# Fitting a nanobody to glutathione S-transferase

How does one small protein cover a surface that is greasy in some places and charged in others? On this glutathione S-transferase from Pseudomonadota, helices present aromatic and aliphatic side chains, while strands and loops carry both acids and bases. A binder has to bury the nonpolar groups without depriving the charged ones of water or a partner.

Target sequence: MSTPTTPILFYYAPNACSLAAHIVLRETGLDFEPVRIDLATRRTEGGEDYAAIHAKGYVPALVLEDGRLLSENTALLDWLSQRTAPLRPTGDWARTRQLELLSFLSTQLHKPFVRLFFEEDAAQRRALVEELGGRFDWLTRQLGASQYLLDDRYGVADALLYVLLRWAMMLELPLAPALRAHGARIEARPASRAALAREGLEPVWAG

Starting nanobody: QVQLVESGGGLVQPGRSLRLSCAASGYLAKINPMAWYRQAPGKQRELVASITVKGKADYADSVKGRFTISRDNGKNTVYLQMNSLKPEDTAVYYCNVMGFPYWGQGTQVTVSS

In silico complex, binder last:
Amino acid sequence: MSTPTTPILFYYAPNACSLAAHIVLRETGLDFEPVRIDLATRRTEGGEDYAAIHAKGYVPALVLEDGRLLSENTALLDWLSQRTAPLRPTGDWARTRQLELLSFLSTQLHKPFVRLFFEEDAAQRRALVEELGGRFDWLTRQLGASQYLLDDRYGVADALLYVLLRWAMMLELPLAPALRAHGARIEARPASRAALAREGLEPVWAG
Amino acid sequence: QVQLVESGGGLVQPGRSLRLSCAASGYLAKINPMAWYRQAPGKQRELVASITVKGKADYADSVKGRFTISRDNGKNTVYLQMNSLKPEDTAVYYCNVMGFPYWGQGTQVTVSS
């Protein structure tokens, strides 16, 4: 009989930025167990107190097979990119460029989106939408004619951008055709569809 | 942070109808499922109906066929049409962004002769 192994535990909340790490986990083929967090109660779907697992209480978080906790979406995505050859950047410079992209997406798009979700003042919401628009315009130029953000090859930054584009689509924010095509391309991947289904989320691109 | 304002409750006779509205502020509600819950005196809050962003609705068995949830994403508003009301529907009705700890003050629905 084979001895059971402890899988990687992946803590997420539906439709949060943790969806990027969820998609990437499925792209790696690693053995992992997704554990939903109810942000209203701060409990896992099994009823455990999430603060006892991760004191900061944010998602995503991984508990590795040896019990080590890894948090922060950018760090998780970088760590995951090293788990399989298809996701691994080719060489040190490409990995540095990946970190540059992840940092930009996290600080310049993800954080303003979070502010937008909770902003009650209409003028401030319009200013945030305009801010996001400028950063999406910059990304459109960086993408150019390529299908993916780095070396025209699917990577972890594309998964994070997809989550941000998904939010933009749901809020009906303006997006250039190249970004809409990028979002559709990432959503159509089997790993993306499996992650959406597991989180109970509807795709935003038809078909 | 998220403001939810319920309205449309009242005192009605059995068999009559009411339409509840919930106006949400901010953009969190636009990208998440919305739900109506109710709480009768001395009872726990219970899920009545939910609706996804794309409009897929789900209902508690006790209201299926009588209640209809809908949403207007342009107005950031969710509705509950309540037909054929019964005394057991008497409760405070709350809307909620599902999975988040944001609740309004609720609107009272009283069904009595």
């Amino acid at each position: 009989m084979s001895t059971p192994t402890t899988p990687i535990l992946f803590y997420y909340a539906p439709n949060a930025c943790s969806l990027a790490a969820h998609i990437v986990l499925r792209e790696t083929g690693l053995d992992f167990e997704p554990v939903r967090i109810d942000l209203a109660t701060r409990r896992t779907e099994g009823g455990e107190d999430y603060a006892a697992i991760h004191a900061k209480g944010y998602v995503p978080a991984l508990v590795l097979e040896d019990g080590r906790l890894l948090s922060e979406n950018t760090a998780l995505l970088d760590w995951l990119s090293q788990r399989t050859a298809p996701l691994r950047p080719t060489g040190d410079w490409a990995r540095t460029r990946q970190l540059e992209l992840l940092s930009f997406l996290s600080t310049q798009l993800h954080k303003p989106f979070v502010r937008l979700f909770f902003e009650e003042d209409a003028a401030q919401r319009r200013a945030l939408v305009e801010e996001l628009g400028g950063r999406f315009d910059w990304l459109t130029r960086q993408l150019g004619a390529s299908q993916y953000l780095l070396d025209d090859r699917y990577g972890v930054a594309d998964a994070l951008l997809y989550v941000l584009l998904r939010w933009a689509m749901m809020l009906e924010l303006p997006l250039a055709p190249a970004l809409r095509a990028h979002g559709a391309r990432i959503e159509a991947r089997p790993a993306s569809r499996a992650a959406l289904a597991r989180e109970g989320l509807e795709p935003v691109w038809a078909g | 942070q998220v403001q939810l304002v319920e309205s449309g409750g009242g005192l009605v006779q059995p068999g009559r109808s009411l339409r509840l509205s919930c106006a949400a502020s901010g953009y969190l509600a636009k990208i998440n499922p919305m739900a109506w819950y109710r709480q009768a005196p001395g009872k726990q809050r219970e899920l009545v109906a939910s609706i996804t962003v794309k409009g897929k609705a789900d209902y508690a068995d006790s209201v299926k066929g009588r209640f209809t949830i809908s949403r207007d994403n342009g107005k950031n508003t969710v509705y509950l049409q309540m037909n054929s009301l019964k005394p057991e529907d008497t409760a405070v009705y709350y809307c909620n962004v599902m999975g988040f700890p944001y609740w309004g003050q609720g609107t009272q629905v009283t069904v009595s002769s």

Residues are numbered sequentially along each chain, without an antibody numbering scheme, and CDR1 to CDR3 are the nanobody's binding loops. Every structure and outcome here comes from computer prediction, and none from measurement. Each trial mutates the parent, meaning the best design so far, and is judged against it.

## Trial 1: G99->K and Y102->F

In the binder's CDR3, G99 makes a backbone-to-backbone hydrogen bond with target A40, and Y102 rests on target F118. What follows when one gains a long, charged side chain and the other loses its hydroxyl?

Prediction: Affinity falls sharply, and the variant has no dependable placement on the target. Lysine may disfavor a backbone shape open to glycine, but the two mutations cannot be separated.

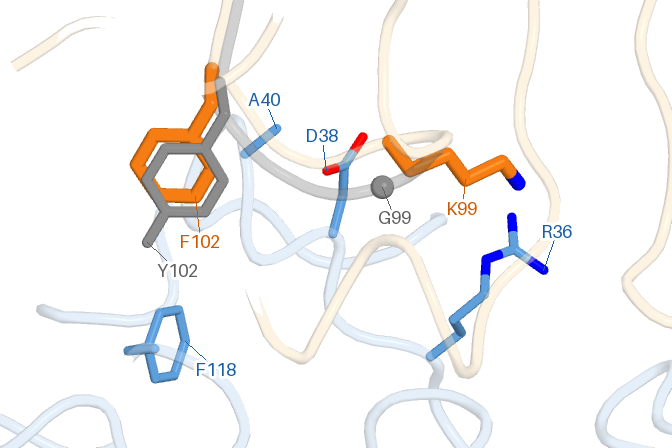
G99->K and Y102->F laid onto the parent's pose near target R36, D38, A40 and F118, with old side chains gray, new ones orange and target residues blue. Only one of the repeated predictions is pictured each time, with dashes for its possible hydrogen bonds; some don't hold up in repeat predictions, and the text doesn't count them.

## Trial 2: N32->Y and K56->L

The binder's N32, in CDR1, grazes target N15, and K56, in CDR2, grazes target E202. How do more hydrophobic residues fare here?

Prediction: Affinity falls. With the binding mode uncertain, no new contacts explain why. The ring could be awkward to fit, or the positive charge could be missed.

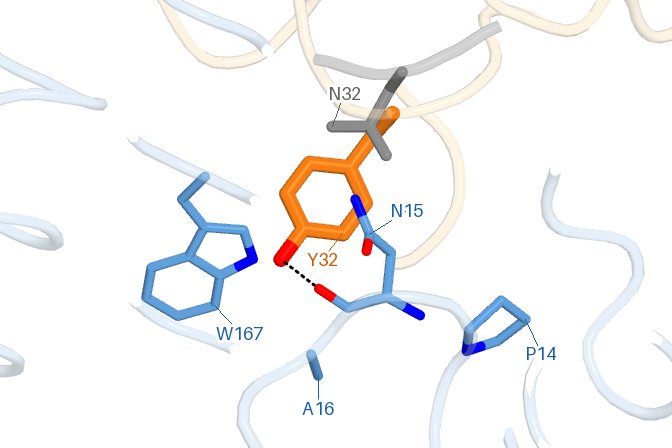
N32->Y beside target P14, N15, A16 and W167.

## Trial 3: V53->Q and P101->L

The binder's V53, in CDR2, lies against target M170, and P101, in CDR3, against target A40. What comes of a polar amide at the first and a more flexible residue at the second?

Prediction: The loss of affinity is large, and no convincing complex emerges. Glutamine may suit methionine poorly, and removing proline may loosen CDR3.

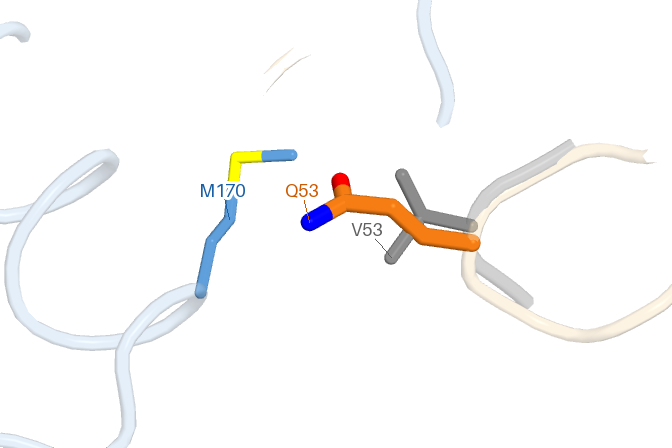
V53->Q laid onto the parent's pose beside target M170.

## Trial 4: L28->I and I31->L

In the binder's CDR1, L28 touches target F117 and F118 and shares a backbone hydrogen bond with F117. Its neighbor I31 contacts target F117, M170 and L171, and its backbone bonds to N15. Does it matter if these isomers trade places?

Prediction: Affinity drops, and the docking becomes unreliable. Hydrophobicity is essentially unchanged, so branching probably matters at one or both positions.

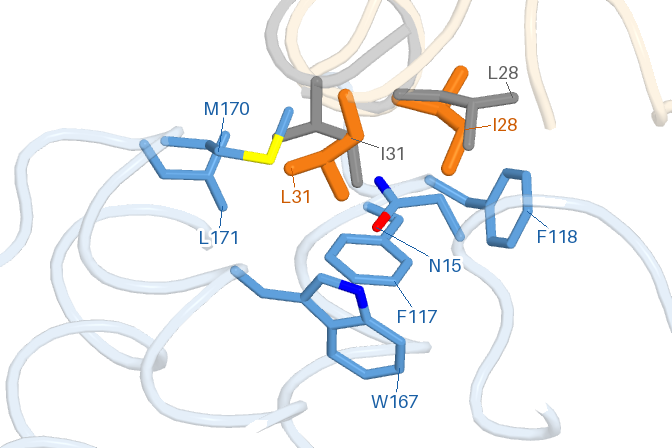
L28->I and I31->L among target N15, F117, F118, W167, M170 and L171.

## Trial 5: Y27->F and P101->V

The binder's Y27, in CDR1, sits against target L116, F117, R125 and L171, with a backbone hydrogen bond to F117. P101 meets target A40. What is the effect of removing the hydroxyl and replacing the proline with valine?

Prediction: Affinity falls steeply, with no trustworthy pose. Phenylalanine preserves the ring, which casts suspicion on the proline change, though a role for the hydroxyl remains possible.

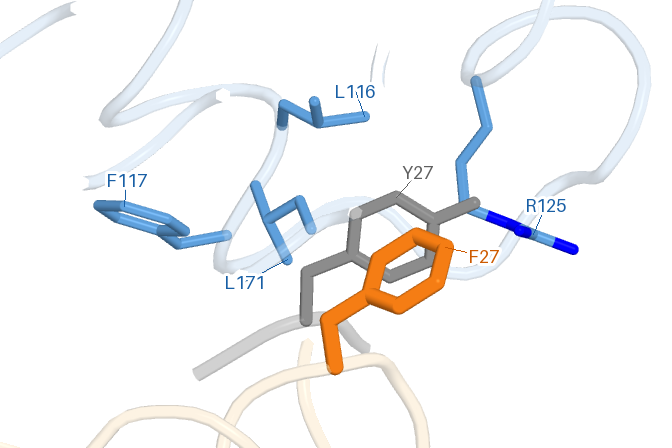
Y27->F near target L116, F117, R125 and L171.

## Trial 6: Y27->D

The binder's Y27 touches mostly nonpolar target residues, but also the positive R125. How does a short acid compare with the ring?

Prediction: Affinity falls, and the nanobody finds no settled position. This single mutation shows that tyrosine is preferred to aspartate, probably because it covers a hydrophobic surface where a carboxylate would be costly to bury.

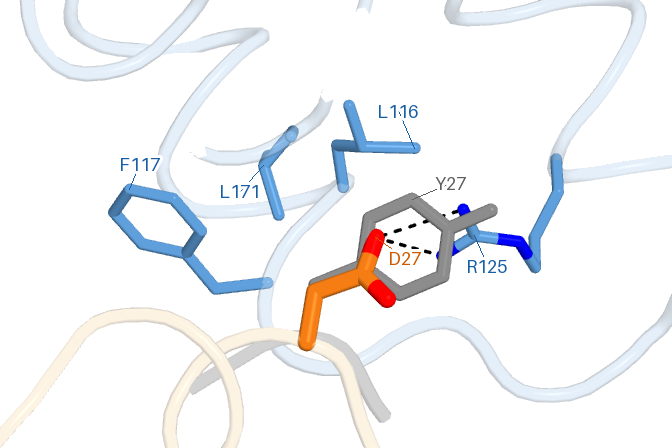
Y27->D with target L116, F117, R125 and L171.

## Trial 7: T52->N and P101->A

The binder's T52, in CDR2, hydrogen-bonds to target E202, while P101 contacts target A40. What do another hydrogen-bonding group and a small alanine bring?

Prediction: Affinity is much lower, and the arrangement of the complex is uncertain. Leucine, valine and alanine at 101 all accompany large losses, suggesting that proline shapes the loop, although each comes with a second mutation.

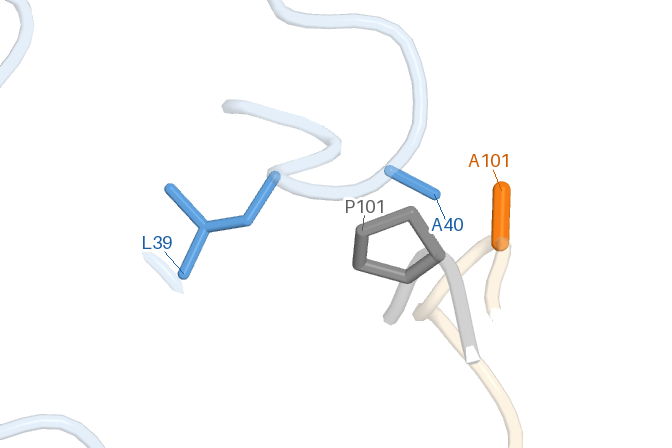
P101->A laid onto the parent's pose near target L39 and A40.

## Trial 8: P33->Y and K56->R

The binder's P33, in CDR1, has no consistent target contact, and K56 only brushes target E202. What happens with an aromatic ring at 33 and a broader positive group at 56?

Prediction: Affinity rises, and both mutations enter the parent. Y33 reaches target P14, while R56 lightly touches target G200. In the binder's framework, Y37 now packs against and hydrogen-bonds to target D38, and S25 bonds to target E120. Binder P101 leaves target A40. A ring suits proline's nonpolar face, but either mutation could drive the gain.

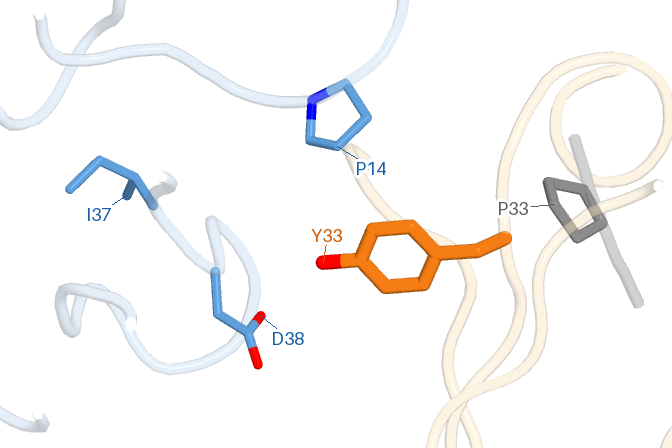
P33->Y near target P14, I37 and D38.

## Trial 9: L28->D and N32->D

The binder's L28 lies on target F117 and F118, and N32 skims target P14 and N15. How does CDR1 respond to two negative charges?

Prediction: Affinity plunges, leaving no credible docked structure. Aspartate against two phenylalanines is a likely cause, though the charge at 32 may contribute.

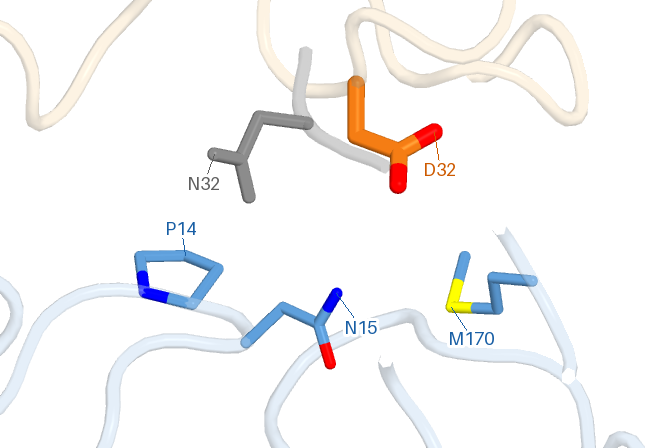
N32->D laid onto the parent's pose near target P14, N15 and M170.

## Trial 10: L28->V and N96->P

The binder's L28 contacts target F117 and F118, and N96, at the base of CDR3, contacts target A40. What do a shorter hydrophobe and a rigid proline do?

Prediction: Affinity falls a long way, and the pose is unresolved. Proline removes a backbone hydrogen-bond donor and may distort CDR3. Alternatively, position 28 may need leucine's particular shape, since isoleucine and aspartate also appear in losing pairs.

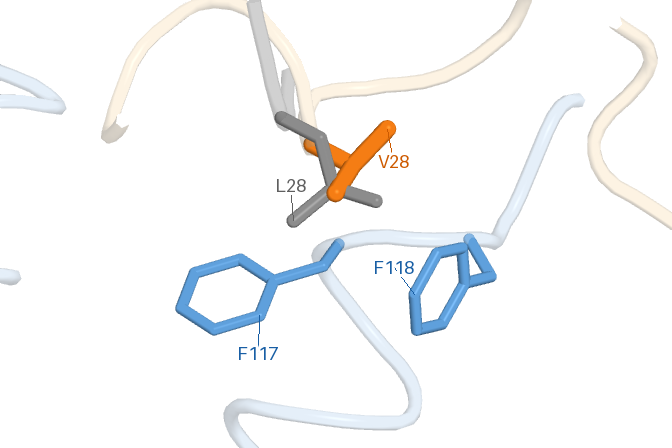
L28->V beside target F117 and F118.

## Trial 11: S50->M

The binder's S50, in CDR2, makes no lasting contact with the target. Does a longer, nonpolar side chain change anything?

Prediction: Affinity rises, and M50 is carried forward. It makes no lasting target contact either, so the contacts do not explain the gain. Better packing within the nanobody is one possibility.

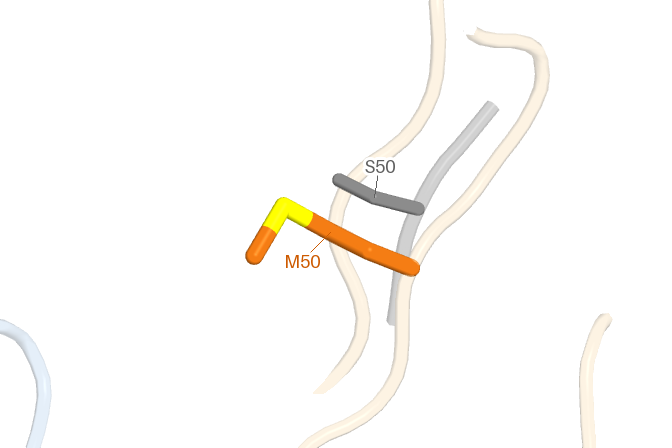
S50->M, with no target residue close enough to be drawn.

## Trial 12: V53->S and K54->R

In this parent, the binder's V53 has no stable target contact, and K54, also in CDR2, lies against target E202. What results from a small hydroxyl at 53 and arginine at 54?

Prediction: Affinity declines. S53 grazes target M170, and R54 stays against E202. Binder M98 gains target P14, but binder Y37 loses target A40, and the backbone of binder R45 loses its hydrogen bond to target R43. These distant changes suggest a shifted fit, attributable to neither mutation alone.

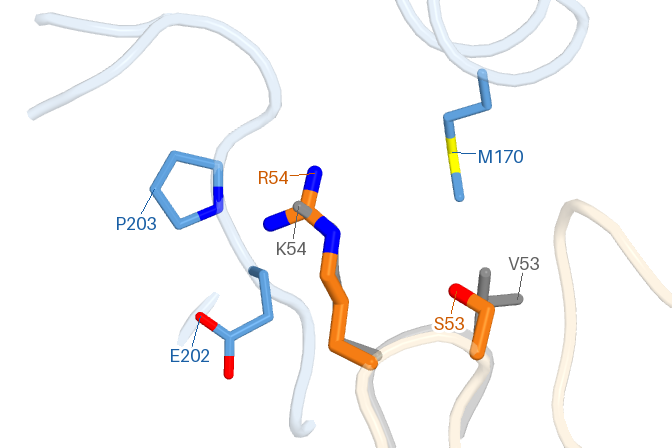
V53->S and K54->R near target M170, E202 and P203.

## Trial 13: N32->M

The binder's N32 sits at the very edge of contact with target P14 and N15. How does a flexible hydrophobe do in its place?

Prediction: Affinity falls heavily. M32 settles against target N15 and binder M98 gains target D38, but M98 loses target A13 and binder P101 loses target F118. In this parent, the methionine seems to be accommodated at the expense of CDR3's fit.

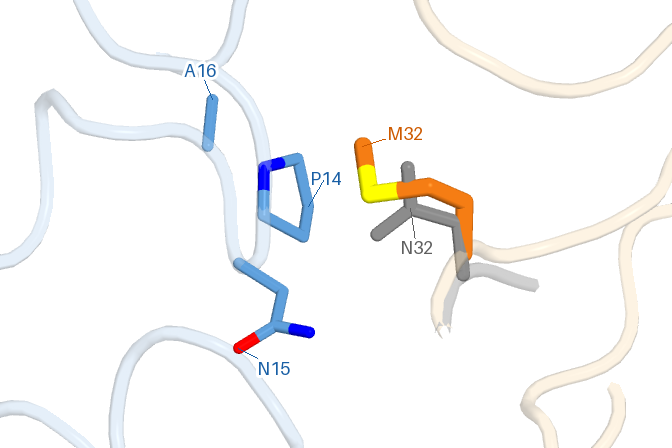
N32->M beside target P14, N15 and A16.

## Trial 14: R56->K

The binder's R56 now lies against target G200, hydrogen-bonds to its backbone and forms a salt bridge with target E202. Is lysine, with the same charge, equivalent?

Prediction: Affinity goes down. K56 holds no regular target contact, and binder M98 loses target A13. Gains elsewhere, including a hydrogen bond from binder Y33 to the backbone of target E199, do not compensate. Arginine's broad guanidinium group probably engages this loop in a way that lysine's amine cannot.

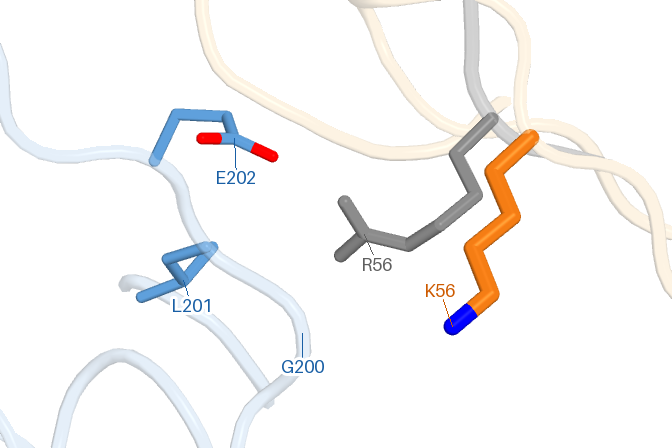
R56->K near target G200, L201 and E202.

## Trial 15: N32->M and K54->N

The binder's N32 lightly meets target P14 and N15, and K54 rests on target E202. What happens when methionine at 32 comes with a short, neutral amide at 54?

Prediction: Affinity rises sharply, and both mutations join the parent. M32 nestles among target N15, A16, F117 and W167. N54 touches target L201 and E202 and hydrogen-bonds to the E202 backbone. Binder Y33 gains hydrogen bonds to target D38 and the L39 backbone, and binder L47 reaches D38, while binder V2, R45 and R56 each lose a hydrogen bond.

Only K54->N separates this variant from that of trial 13. Asparagine may let the nanobody sit so that methionine reaches the aromatic residues, but its effect without M32 is untested.

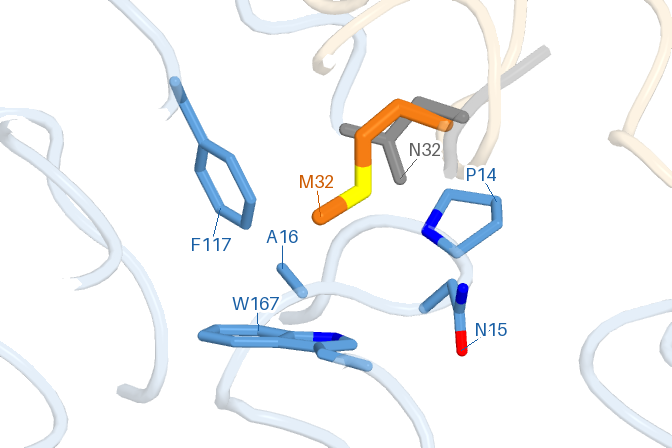
N32->M among target P14, N15, A16, F117 and W167.

## Trial 16: M50->S

The binder's M50 now lies against target R36. What does restoring the original serine do?

Prediction: Affinity falls substantially, so M50 stays. S50 scarcely reaches R36. Binder Y33 picks up R36 and binder N96 meets target A40, but Y33 loses its hydrogen bonds to target D38 and L39, and binder M32 loses target F117. Methionine's bulk may support the neighboring CDR1, which would also fit its benefit in trial 11.

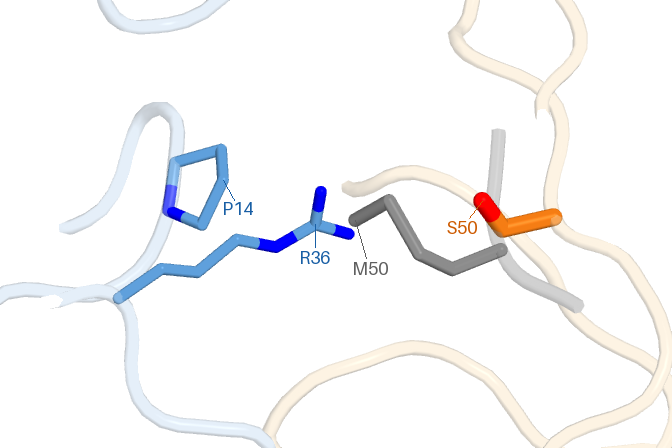
M50->S near target P14 and R36.

## What this target wants from a binder

The best design comes from trial 15 and carries N32->M, P33->Y, S50->M, K54->N and K56->R. Its modelled interface is confident, and its predicted affinity is far above that of the start.

Final nanobody: QVQLVESGGGLVQPGRSLRLSCAASGYLAKIMYMAWYRQAPGKQRELVAMITVNGRADYADSVKGRFTISRDNGKNTVYLQMNSLKPEDTAVYYCNVMGFPYWGQGTQVTVSS

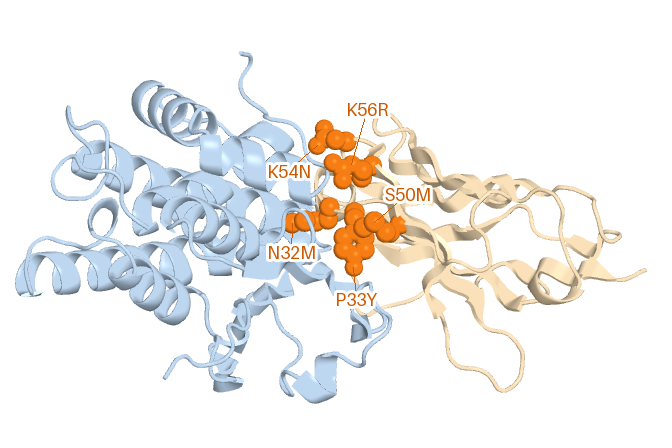
The whole final complex, with the target pale blue, the binder pale orange and the side chains that differ from the start as orange spheres.

The predictions favor a hydrophobic CDR1 against the target's helices. Binder Y27, L28, I31 and M32 all converge on target F117, and between them cover L116, F118, W167, M170 and L171. Binder V53 and F100 extend this nonpolar cover. M32 comes with a condition: it is favored alongside N54 and disfavored alongside K54.

Around the rim, the modelled interface uses polar groups. Binder Y33 and Y37 hydrogen-bond to target D38, and binder T52 and N54 bond to the target backbone at G200 and E202. Binder D58 forms a salt bridge with target R36, though it lies near the like-charged target E45. Single mutations support long methionine over serine at 50 and, in the parent tested, arginine over lysine at 56.

The predictions argue against an acid at binder position 27. Less firmly, because the mutations come in pairs, they discourage replacing L28, I31, G99 or P101, or putting proline at 96. Overall, they favor closely fitting nonpolar side chains on the aromatic patch, with hydrogen-bonding partners around its edge.